# Notebook: a two-helix minibinder against an NTF2 family protein

The target is a nuclear transport factor 2 family protein from Tistrella.

Target sequence: MMPIWRISTRSAGCLWNIQGGFWTDPPTGIRKPRPLTLKKGRHMSAERNKRVVQDFCDLFGRPAIDEALGMMTGDATWWINGKPHLFAGSGTRTKAEMAVIWPGLYALLDGGLQMNVLDMIAEGDRVAAEIRSHAVTRTGQVYENDYHMLFTLRDGRIARVKEYTDLMHAAEIFG

Starting binder sequence: MSREEREHEELIREAREFIRQMKLVREMLKKKGVDPEIIEAFIRRVRKSFERMFGDDPEAMRLFEEALEEMR

Computed backbone of the complex, before any changes:
């Protein structure tokens, strides 16, 4: 037997006849909200999406480029802020292009690109991450940059990345 | 055009884009003075990725091998 406090409260005290009693058999279930179940489902999705982004970022430092590509959808895109005529790295890249560009980046580095996630905010299918990177080139230059990256996920995989970073430092090291 | 033909044309377009990007990155590595041995390792790694993505298509593999010959 359901406790009486689980029955919706009466409006303005006005509806207390036994025929209009507290309810009749509802029609289809469209009138009964499901409390907390939707909120819990959204919380689990946001935490899962943050975990995907954290795992993805960690792979760059190992490095594990093929695993990182595997966490992206086949139609994934990656956009870097700026104007391509000023910094050739700016603009949108496909997954096939990333599969070439990332190994090329690592050919310039002594080791991996450490991607330190400092904070994340997740809502719906998106994760916004604040990141600081660290890498050393084979000639001994230090690359340390700050990023804001907006990830869009689909079915647990990354479908879109918008990367915002200091292009002056990126161009100094990789330009 | 059949569905199979459209899928093949898209795969070949993607393979050509991959190859174009490989050539651009190789030229950038040369410009930056990267050791030729490391550039060769880059090509070997990229070949593995190409084979994983396109290796079942003989036309794509032919395009890739032609590009490798051009770069010798």
């Amino acid at each position: 037997m359901m406790p009486i406090w689980r029955i919706s409260t009466r409006s303005a005290g006005c509806l207390w006849n036994i025929q209009g009693g507290f309810w009749t058999d509802p029609p289809t279930g469209i009138r009964k909200p499901r409390p907390l179940t939707l909120k819990k489902g959204r919380h689990m999705s946001a935490e899962r999406n943050k975990r995907v982004v954290q795992d993805f970022c960690d792979l760059f430092g190992r490095p594990a480029i093929d695993e990182a590509l595997g966490m992206m959808t086949g139609d994934a895109t990656w956009w870097i802020n700026g104007k391509p005529h000023l910094f050739a790295g700016s603009g949108t890249r496909t997954k096939a292009e990333m599969a070439v560009i990332w190994p090329g980046l690592y050919a310039l580095l002594d080791g991996g690109l450490q991607m330190n996630v400092l904070d994340m905010i997740a809502e719906g299918d998106r994760v916004a991450a604040e990141i600081r990177s660290h890498a050393v080139t084979r000639t001994g230059q230090v690359y340390e940059n700050d990023y804001h990256m907006l990830f869009t996920l689909r079915d647990g995989r990354i479908a879109r990345v918008k990367e915002y970073t200091d292009l002056m430092h990126a161009a100094e090291i990789f330009g | 055009m059949s569905r199979e033909e459209r899928e093949h044309e898209e795969l070949i377009r993607e393979a050509r884009e991959f190859i174009r990007q490989m050539k651009l990155v190789r030229e950038m590595l040369k410009k930056k003075g990267v050791d030729p041995e490391i550039i060769e390792a880059f090509i070997r790694r990229v070949r593995k990725s190409f084979e994983r993505m396109f290796g079942d298509d003989p036309e794509a593999m032919r395009l890739f091998e032609e590009a490798l010959e051009e770069m010798r």

Every structure below is modelled and every effect on binding is computed; plausible as these results are, they are predictions, not measurements.

## Trial 1: Phe18Leu

The first substitution is Phe18Leu, on the binder's first helix. In the starting design, which serves as the first running best, Phe18 rests against Ala96 and Val100 of the target.

If Phe18Leu is made, the binder is predicted to bind the target about equally well. The running best stays as it was.

Leu18 keeps both contacts and adds the target's Glu97, while the binder shifts in its modelled pose. Nearby, Val25 trades Val100 for Gly104, and Gln21 loses its contacts with Glu97 and Val100. A likely reason for the small effect is that leucine, like phenylalanine, is nonpolar and suits a nonpolar patch.

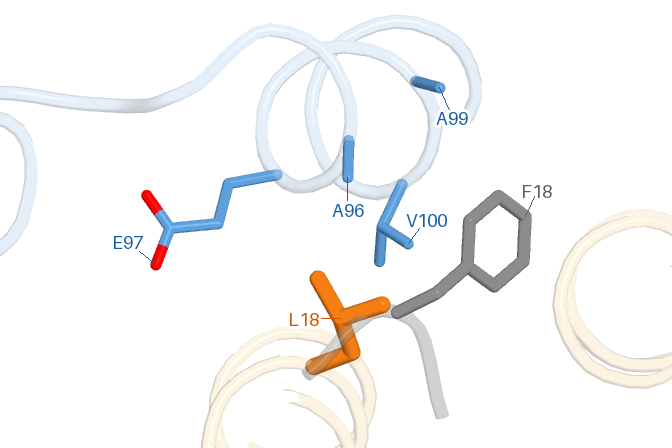
Close-up of Phe18Leu, with the old side chain in gray, the new one in orange and the target's Ala96, Glu97, Ala99 and Val100 in blue. These views use one predicted model apiece and draw its polar contacts as dashes; the text goes by what most predictions agree on, which may be fewer bonds.

## Trial 2: Met22Ile and Arg52Tyr

Two substitutions are made together. Met22, on helix 1, only grazes the target's Val100. Arg52, on helix 2, forms a salt bridge with the target's Asp66.

Should Met22Ile and Arg52Tyr be adopted together, the target is expected to be held more weakly. Neither is carried forward.

Ile22 now sits firmly against Val100, but Tyr52 has no lasting contact with the target. The pose shifts, and Val46 loses Val100. Giving up a positive charge near Asp66 may be part of the cost, though the pair cannot show which substitution matters more.

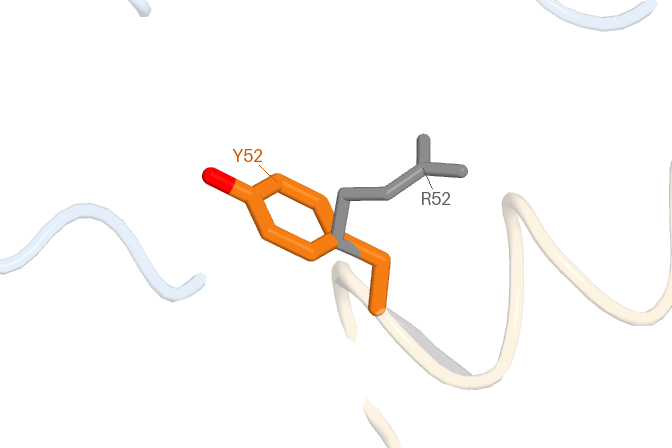
Close-up of Arg52Tyr, with the old binder laid onto the new pose; no target residue is close enough to be drawn.

## Trial 3: Arg52Lys

Position 52 is changed again, this time alone and to the other long, positively charged residue. In the running best, Arg52 still pairs with the target's Asp66.

The binder with Arg52Lys is predicted to match the running best, more or less. The starting design remains in place.

Lys52 makes only slight contact with Asp66, so the salt bridge is no longer seen. Since lysine keeps the positive charge, a looser attraction to the acidic residue may be enough here.

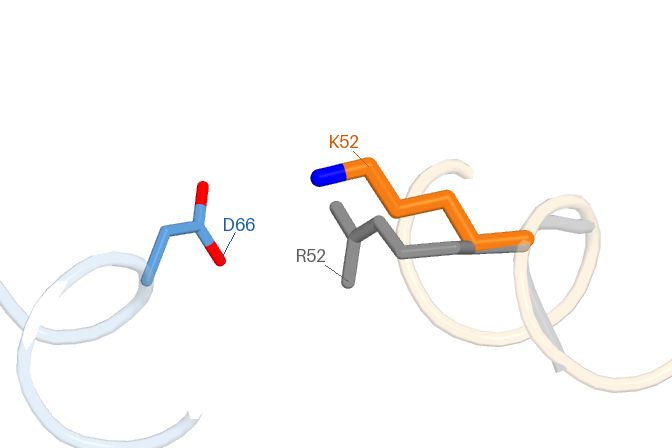
Close-up of Arg52Lys, with the old binder laid onto the new pose and the target's Asp66 drawn.

## Trial 4: Met22Trp

Position 22 returns, now as a single substitution to a large aromatic residue. The Met22 it replaces touches the target's Val100 only lightly.

Here Met22Trp is predicted to lower binding. It is not kept.

Trp22 does no more with Val100 than methionine did. Meanwhile, two helix 2 residues lose ground: Phe42 its contact with Val100, and Val46 its contact with Pro103. The bulk of tryptophan may disturb the neighboring packing without earning a contact of its own.

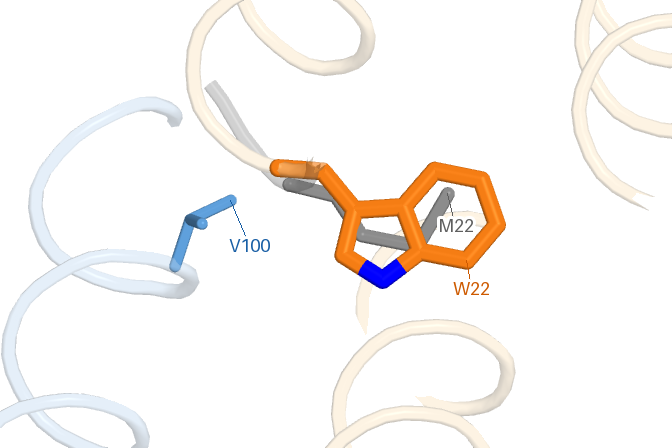
Close-up of Met22Trp, with the target's Val100 drawn.

## Trial 5: Leu29Tyr and Arg45Lys

This trial pairs a substitution on each helix. Leu29, on helix 1, lies against Ala107 and Leu108 of the target. Arg45, on helix 2, lies against the target's Pro103.

If Leu29Tyr and Arg45Lys are made together, the binder is predicted to bind the target worse. The running best is unchanged.

Tyr29 gains a side-chain hydrogen bond to the backbone of Gly104 and touches Gly104 and Leu108, but Ala107 is no longer among its contacts. Lys45 still rests on Pro103, and Val25 loses Val100. Placing a polar hydroxyl where a purely nonpolar side chain sat may carry a cost, but the two substitutions are not separated.

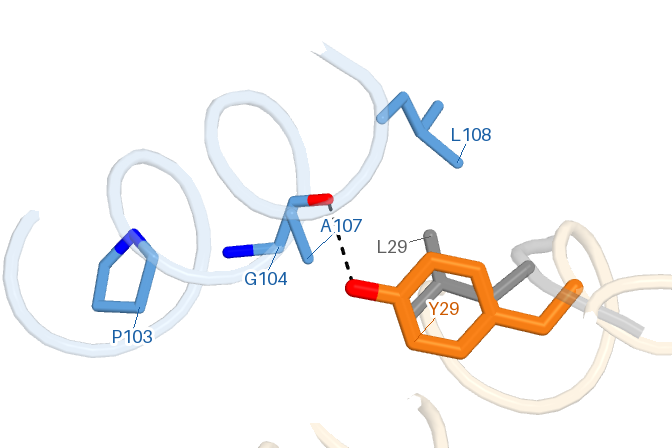
Close-up of Leu29Tyr, with the target's Pro103, Gly104, Ala107 and Leu108 drawn.

## Trial 6: Val46Gln and Met53Lys

Both substitutions fall on helix 2, and both replace a nonpolar residue with a polar one. Val46 sits against the target's Val100 and Pro103, and Met53 against its Ala96.

Should Val46Gln and Met53Lys be adopted, the target is expected to be held far more weakly. Both are dropped.

Gln46 merely brushes Ala99, Val100 and Pro103, and Lys53 keeps no steady contact. Losses spread to Val25 and Phe42, which leave Val100, and to Met28, which leaves Leu108. Polar groups probably suit this nonpolar surface poorly, although the trial cannot divide the loss between the two positions.

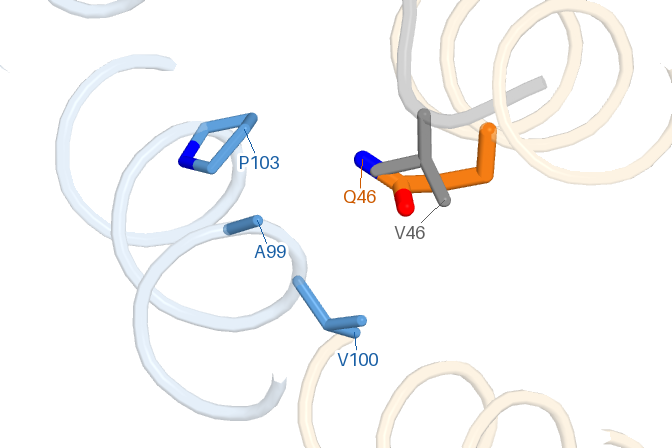
Close-up of Val46Gln, with the target's Ala99, Val100 and Pro103 drawn.

## Trial 7: Lys32Met

Lys32 lies near the end of helix 1. It rests against the target's Leu108, and its side chain hydrogen-bonds to the backbone of Ile173 and Gly175. Methionine is also long and flexible, but uncharged.

The binder with Lys32Met is predicted to underperform the running best by a wide margin. Lys32 stays.

Met32 touches Met1 and Leu108 of the target and has no hydrogen bonds. The pose shifts: Leu24 and Val25 now meet the target's Ile7, and Met28 meets Ile4 instead of Leu108. Loss of the polar, charged group is the likeliest reason, since methionine still reaches Leu108.

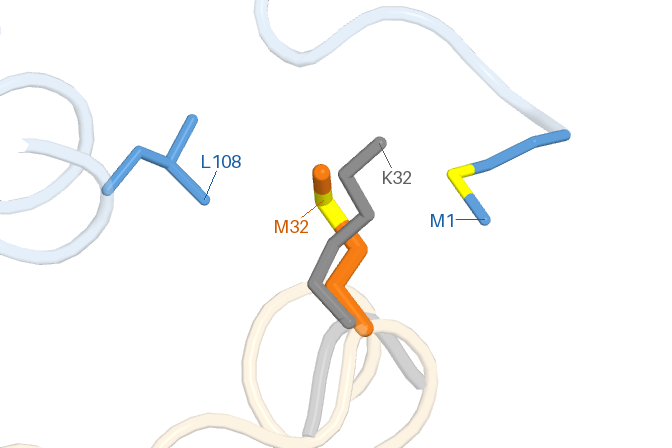
Close-up of Lys32Met, with the old binder laid onto the new pose and the target's Met1 and Leu108 drawn.

## Trial 8: Phe42Tyr

Phe42, on helix 2, lies against Val100, Pro103 and Gly104 of the target. Tyrosine keeps the aromatic ring and adds a hydroxyl.

Here Phe42Tyr is predicted to keep binding roughly steady. The running best does not change.

Tyr42 still covers Pro103 and Gly104, and its side chain now hydrogen-bonds to the backbone of Val100. On helix 1, Gln21 loses Glu97, Val25 loses Val100 and Met28 loses Leu108. The new hydrogen bond may offset these losses.

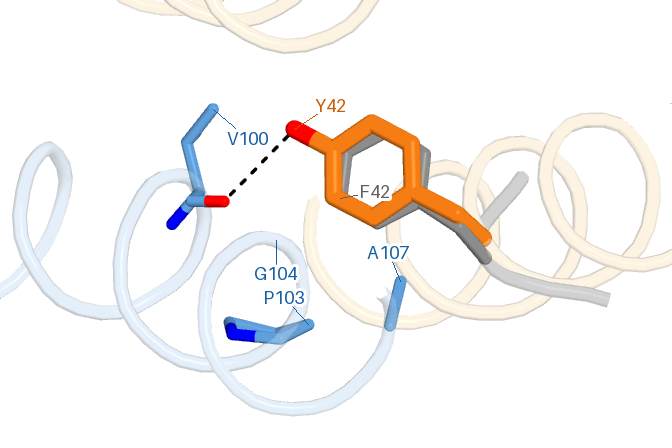
Close-up of Phe42Tyr, with the target's Val100, Pro103, Gly104 and Ala107 drawn.

## Trial 9: Phe42Val and Arg52Val

Two helix 2 positions seen before now both become valine. Phe42 contacts the target's Val100, Pro103 and Gly104, while Arg52 pairs with its Asp66.

If Phe42Val and Arg52Val are made, the binder is predicted to bind the target worse. Neither is carried forward.

Val42 keeps only Pro103, and Val52 has no steady partner. In the shifted pose, Leu24 and Met28 reach Ile7 and Ile4 of the target, but Met28 leaves Leu108. Valine is smaller than phenylalanine and lacks arginine's charge, so either change could contribute.

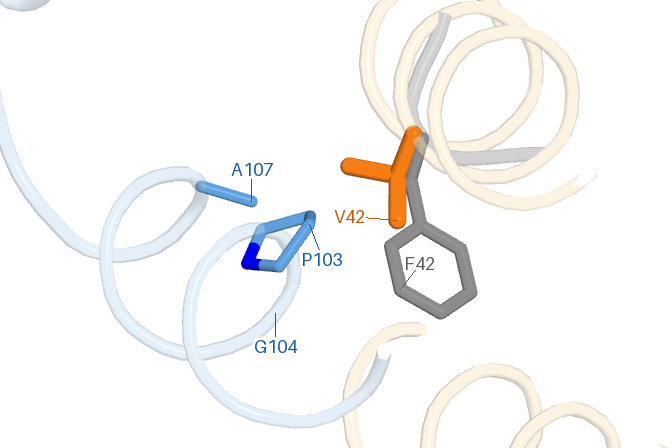
Close-up of Phe42Val, with the old binder laid onto the new pose and the target's Pro103, Gly104 and Ala107 drawn.

## Trial 10: Gln21Val and Lys32Phe

Both substitutions are on helix 1. Gln21 lies against Glu97 and Val100 of the target; Lys32 covers Leu108 and hydrogen-bonds to the backbone of Ile173 and Gly175.

Should Gln21Val and Lys32Phe be adopted, the target is expected to be held more weakly. The starting design still stands.

Val21 keeps its contacts and adds Ile101. Phe32 touches Leu108 and Phe174 but forms no hydrogen bond, and Val46 loses Pro103. The missing polar group at position 32 is a plausible cause, in line with Lys32Met, though the pairing leaves some doubt.

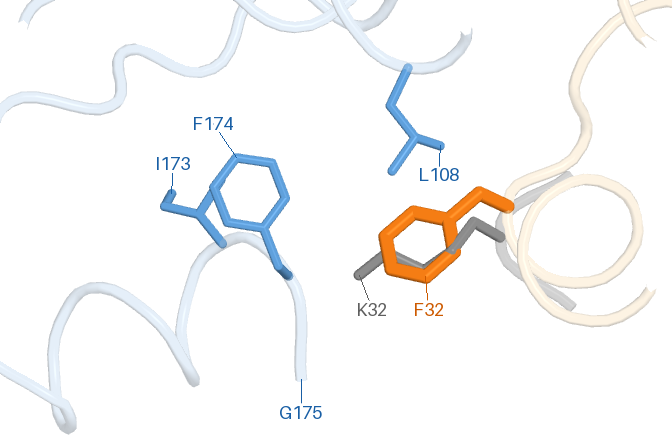
Close-up of Lys32Phe, with the target's Leu108, Ile173, Phe174 and Gly175 drawn.

## Trial 11: Glu17Tyr

Glu17, on helix 1, sits near the target's Glu97, so two negative charges face each other. Tyrosine removes the binder's charge and brings in an aromatic ring.

The binder with Glu17Tyr is predicted to match the running best closely. The substitution is not adopted.

Tyr17 now rests against Glu97. Removing the like charge might be expected to help, but any gain seems to be small or offset; the contacts do not show by what.

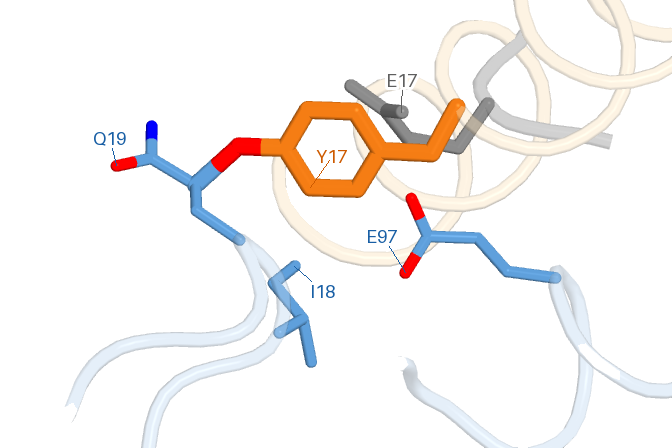
Close-up of Glu17Tyr, with the target's Ile18, Gln19 and Glu97 drawn.

## Trial 12: Glu17Asp and Phe18Tyr

Two neighbors on helix 1 change together. Glu17 faces the like charge of the target's Glu97, and Phe18 lies against its Ala96 and Val100.

Here Glu17Asp with Phe18Tyr is predicted to lower binding. Both original residues remain.

Asp17 keeps the same unfavorable charge pairing, and Tyr18 keeps both of its predecessor's contacts. Elsewhere, Val25, Phe42 and Val46 all lose Val100, while Val25 gains Gly104. The hydroxyl of Tyr18 may fit poorly beside nonpolar residues, but the trial does not isolate it.

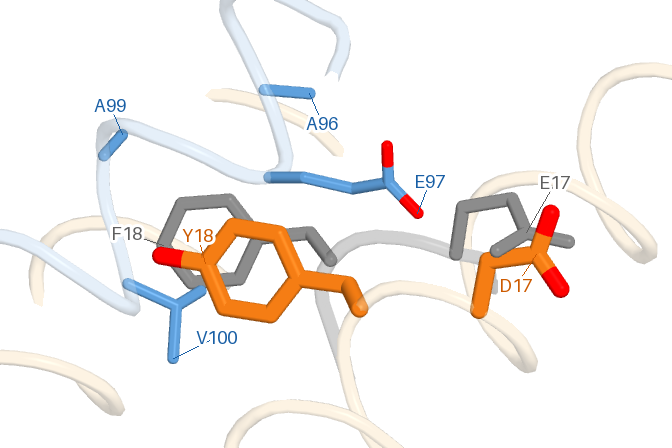
Close-up of Phe18Tyr and Glu17Asp, with the target's Ala96, Glu97, Ala99 and Val100 drawn.

## Trial 13: Gln21Ile and Lys32Leu

Positions 21 and 32 are again changed as a pair. Gln21 touches the target's Glu97 and Val100. Lys32 touches Leu108 and holds the backbone of Ile173 and Gly175 by hydrogen bonds.

If Gln21Ile and Lys32Leu are made, the binder is predicted to bind the target far worse. The running best is kept.

Ile21 retains both contacts. Leu32 meets Met1 and Leu108 without a hydrogen bond, the pose shifts, and Val25 and Met28 lose Val100 and Leu108 respectively. Losing lysine's polar, charged group is again the likelier culprit, given the result of Lys32Met alone.

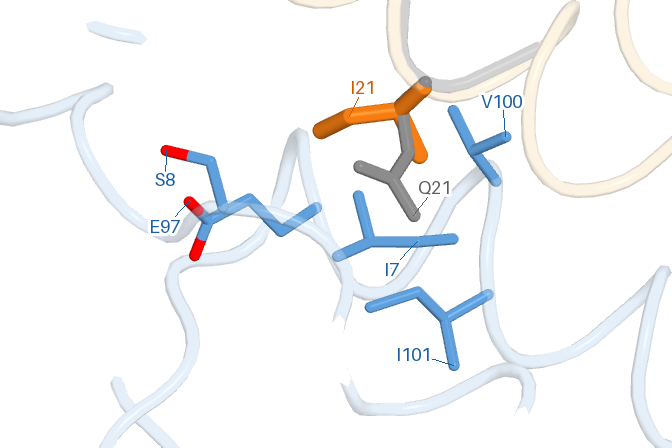
Close-up of Gln21Ile, with the old binder laid onto the new pose and the target's Ile7, Ser8, Glu97, Val100 and Ile101 drawn.

## Trial 14: Gln21Glu

Position 21 now changes alone. Gln21 lies against the target's Glu97 and Val100, and glutamate is close to it in size but negatively charged.

Should Gln21Glu be adopted, the target is expected to be held about equally tightly. The starting design remains the running best.

Glu21 contacts Val100 and Ile101, with its charge near that of Glu97. The added nonpolar contact may balance the repulsion between like charges.

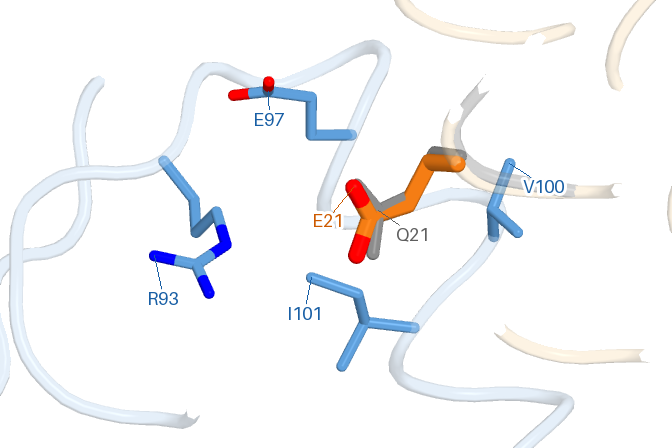
Close-up of Gln21Glu, with the target's Arg93, Glu97, Val100 and Ile101 drawn.

## Trial 15: Arg45Gln

Arg45, on helix 2, rests against the target's Pro103. Glutamine is shorter and uncharged, but still polar.

The binder with Arg45Gln is predicted to outbind the running best. It becomes the new running best, so Gln45 is carried forward.

Gln45 touches Ile65 and Pro103 and hydrogen-bonds to Asp66. In the shifted pose, the binder's Lys48 also forms a salt bridge with Asp66. Glu17 moves away from Glu97, while Gln21 loses Glu97 and Phe42 loses Val100. The added polar and charged contacts with Asp66 probably outweigh those losses.

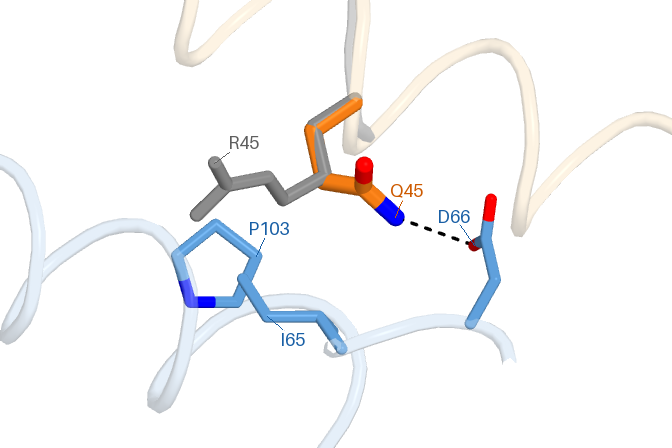
Close-up of Arg45Gln, with the old binder laid onto the new pose and the target's Ile65, Asp66 and Pro103 drawn.

## Trial 16: Gln21Met and Arg26His

Two helix 1 substitutions are added to the Gln45 design. In that pose, Gln21 lies against Ile7 and Val100 of the target, and Arg26 has no steady contact with it.

Here Gln21Met with Arg26His is predicted to raise binding. Both join Gln45 in the new running best.

Met21 lies against Glu97, Val100 and Ile101, while His26 still has no steady contact. The pose shifts: Phe18 gains Ala99, and Met22 and Phe42 both gain Val100. A nonpolar side chain at position 21 suits Val100 and Ile101, but a share for His26 cannot be ruled out.

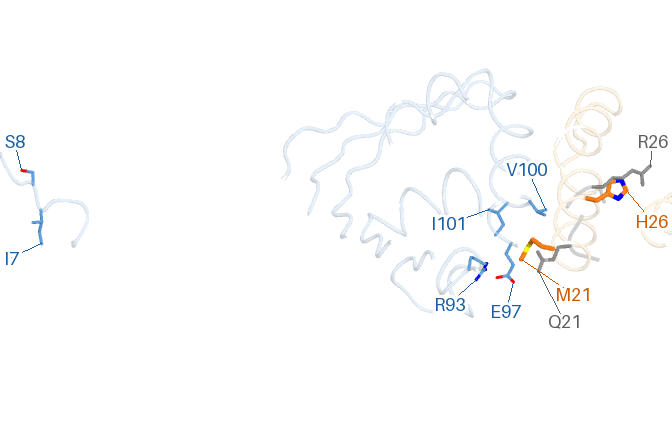
Close-up of Gln21Met and Arg26His, with the target's Ile7, Ser8, Arg93, Glu97, Val100 and Ile101 drawn.

## The overall best

The overall best is the starting design with Arg45Gln, Gln21Met and Arg26His. It is predicted to bind far better than the starting design, and its interface is modelled with confidence.

Final binder sequence: MSREEREHEELIREAREFIRMMKLVHEMLKKKGVDPEIIEAFIRQVRKSFERMFGDDPEAMRLFEEALEEMR

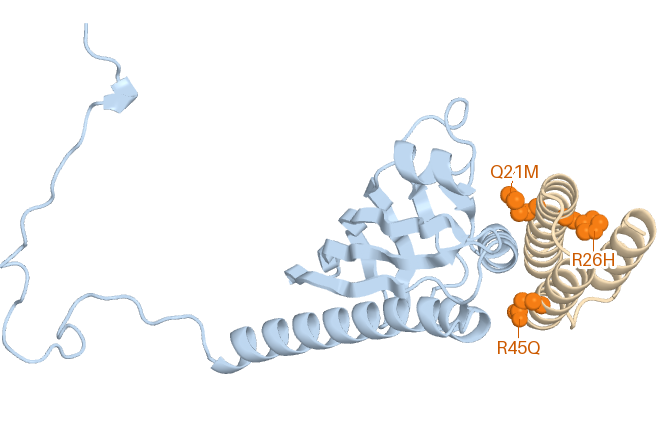
The whole final complex, with the target in pale blue, the binder in pale orange and the side chains that differ from the start as orange spheres.

## What this target wants from a binder

The predictions favor a nonpolar face across both helices, centered on the target's Val100. Phe18, Met21, Met22, Val25, Phe42 and Val46 all meet that residue in the final model, while Met28 and Leu29 cover Leu108. Position 18 tolerates leucine and position 42 tolerates tyrosine. Tryptophan at 22 is best avoided, and polar replacements at 46 and 53 look risky, though those two were tried only together.

Around the target's Asp66, the predictions favor polar or positively charged side chains. Gln45, Lys48, Ser49 and Arg52 all engage it in the final model. Lysine can stand in for Arg52, whereas uncharged replacements appear only in weaker pairs.

Lys32 deserves to stay: methionine there is predicted to be very costly, and the pairs containing phenylalanine or leucine also fare worse. The final model shows Lys32 against Leu108 without its earlier hydrogen bonds, so exactly how it helps remains uncertain.

Position 21 accepts glutamate without much change, and methionine appears in the best design, though its benefit is not separated from that of His26. At position 17, tyrosine changes little; the retained Glu17 hydrogen-bonds to the target's Thr94 in the final model.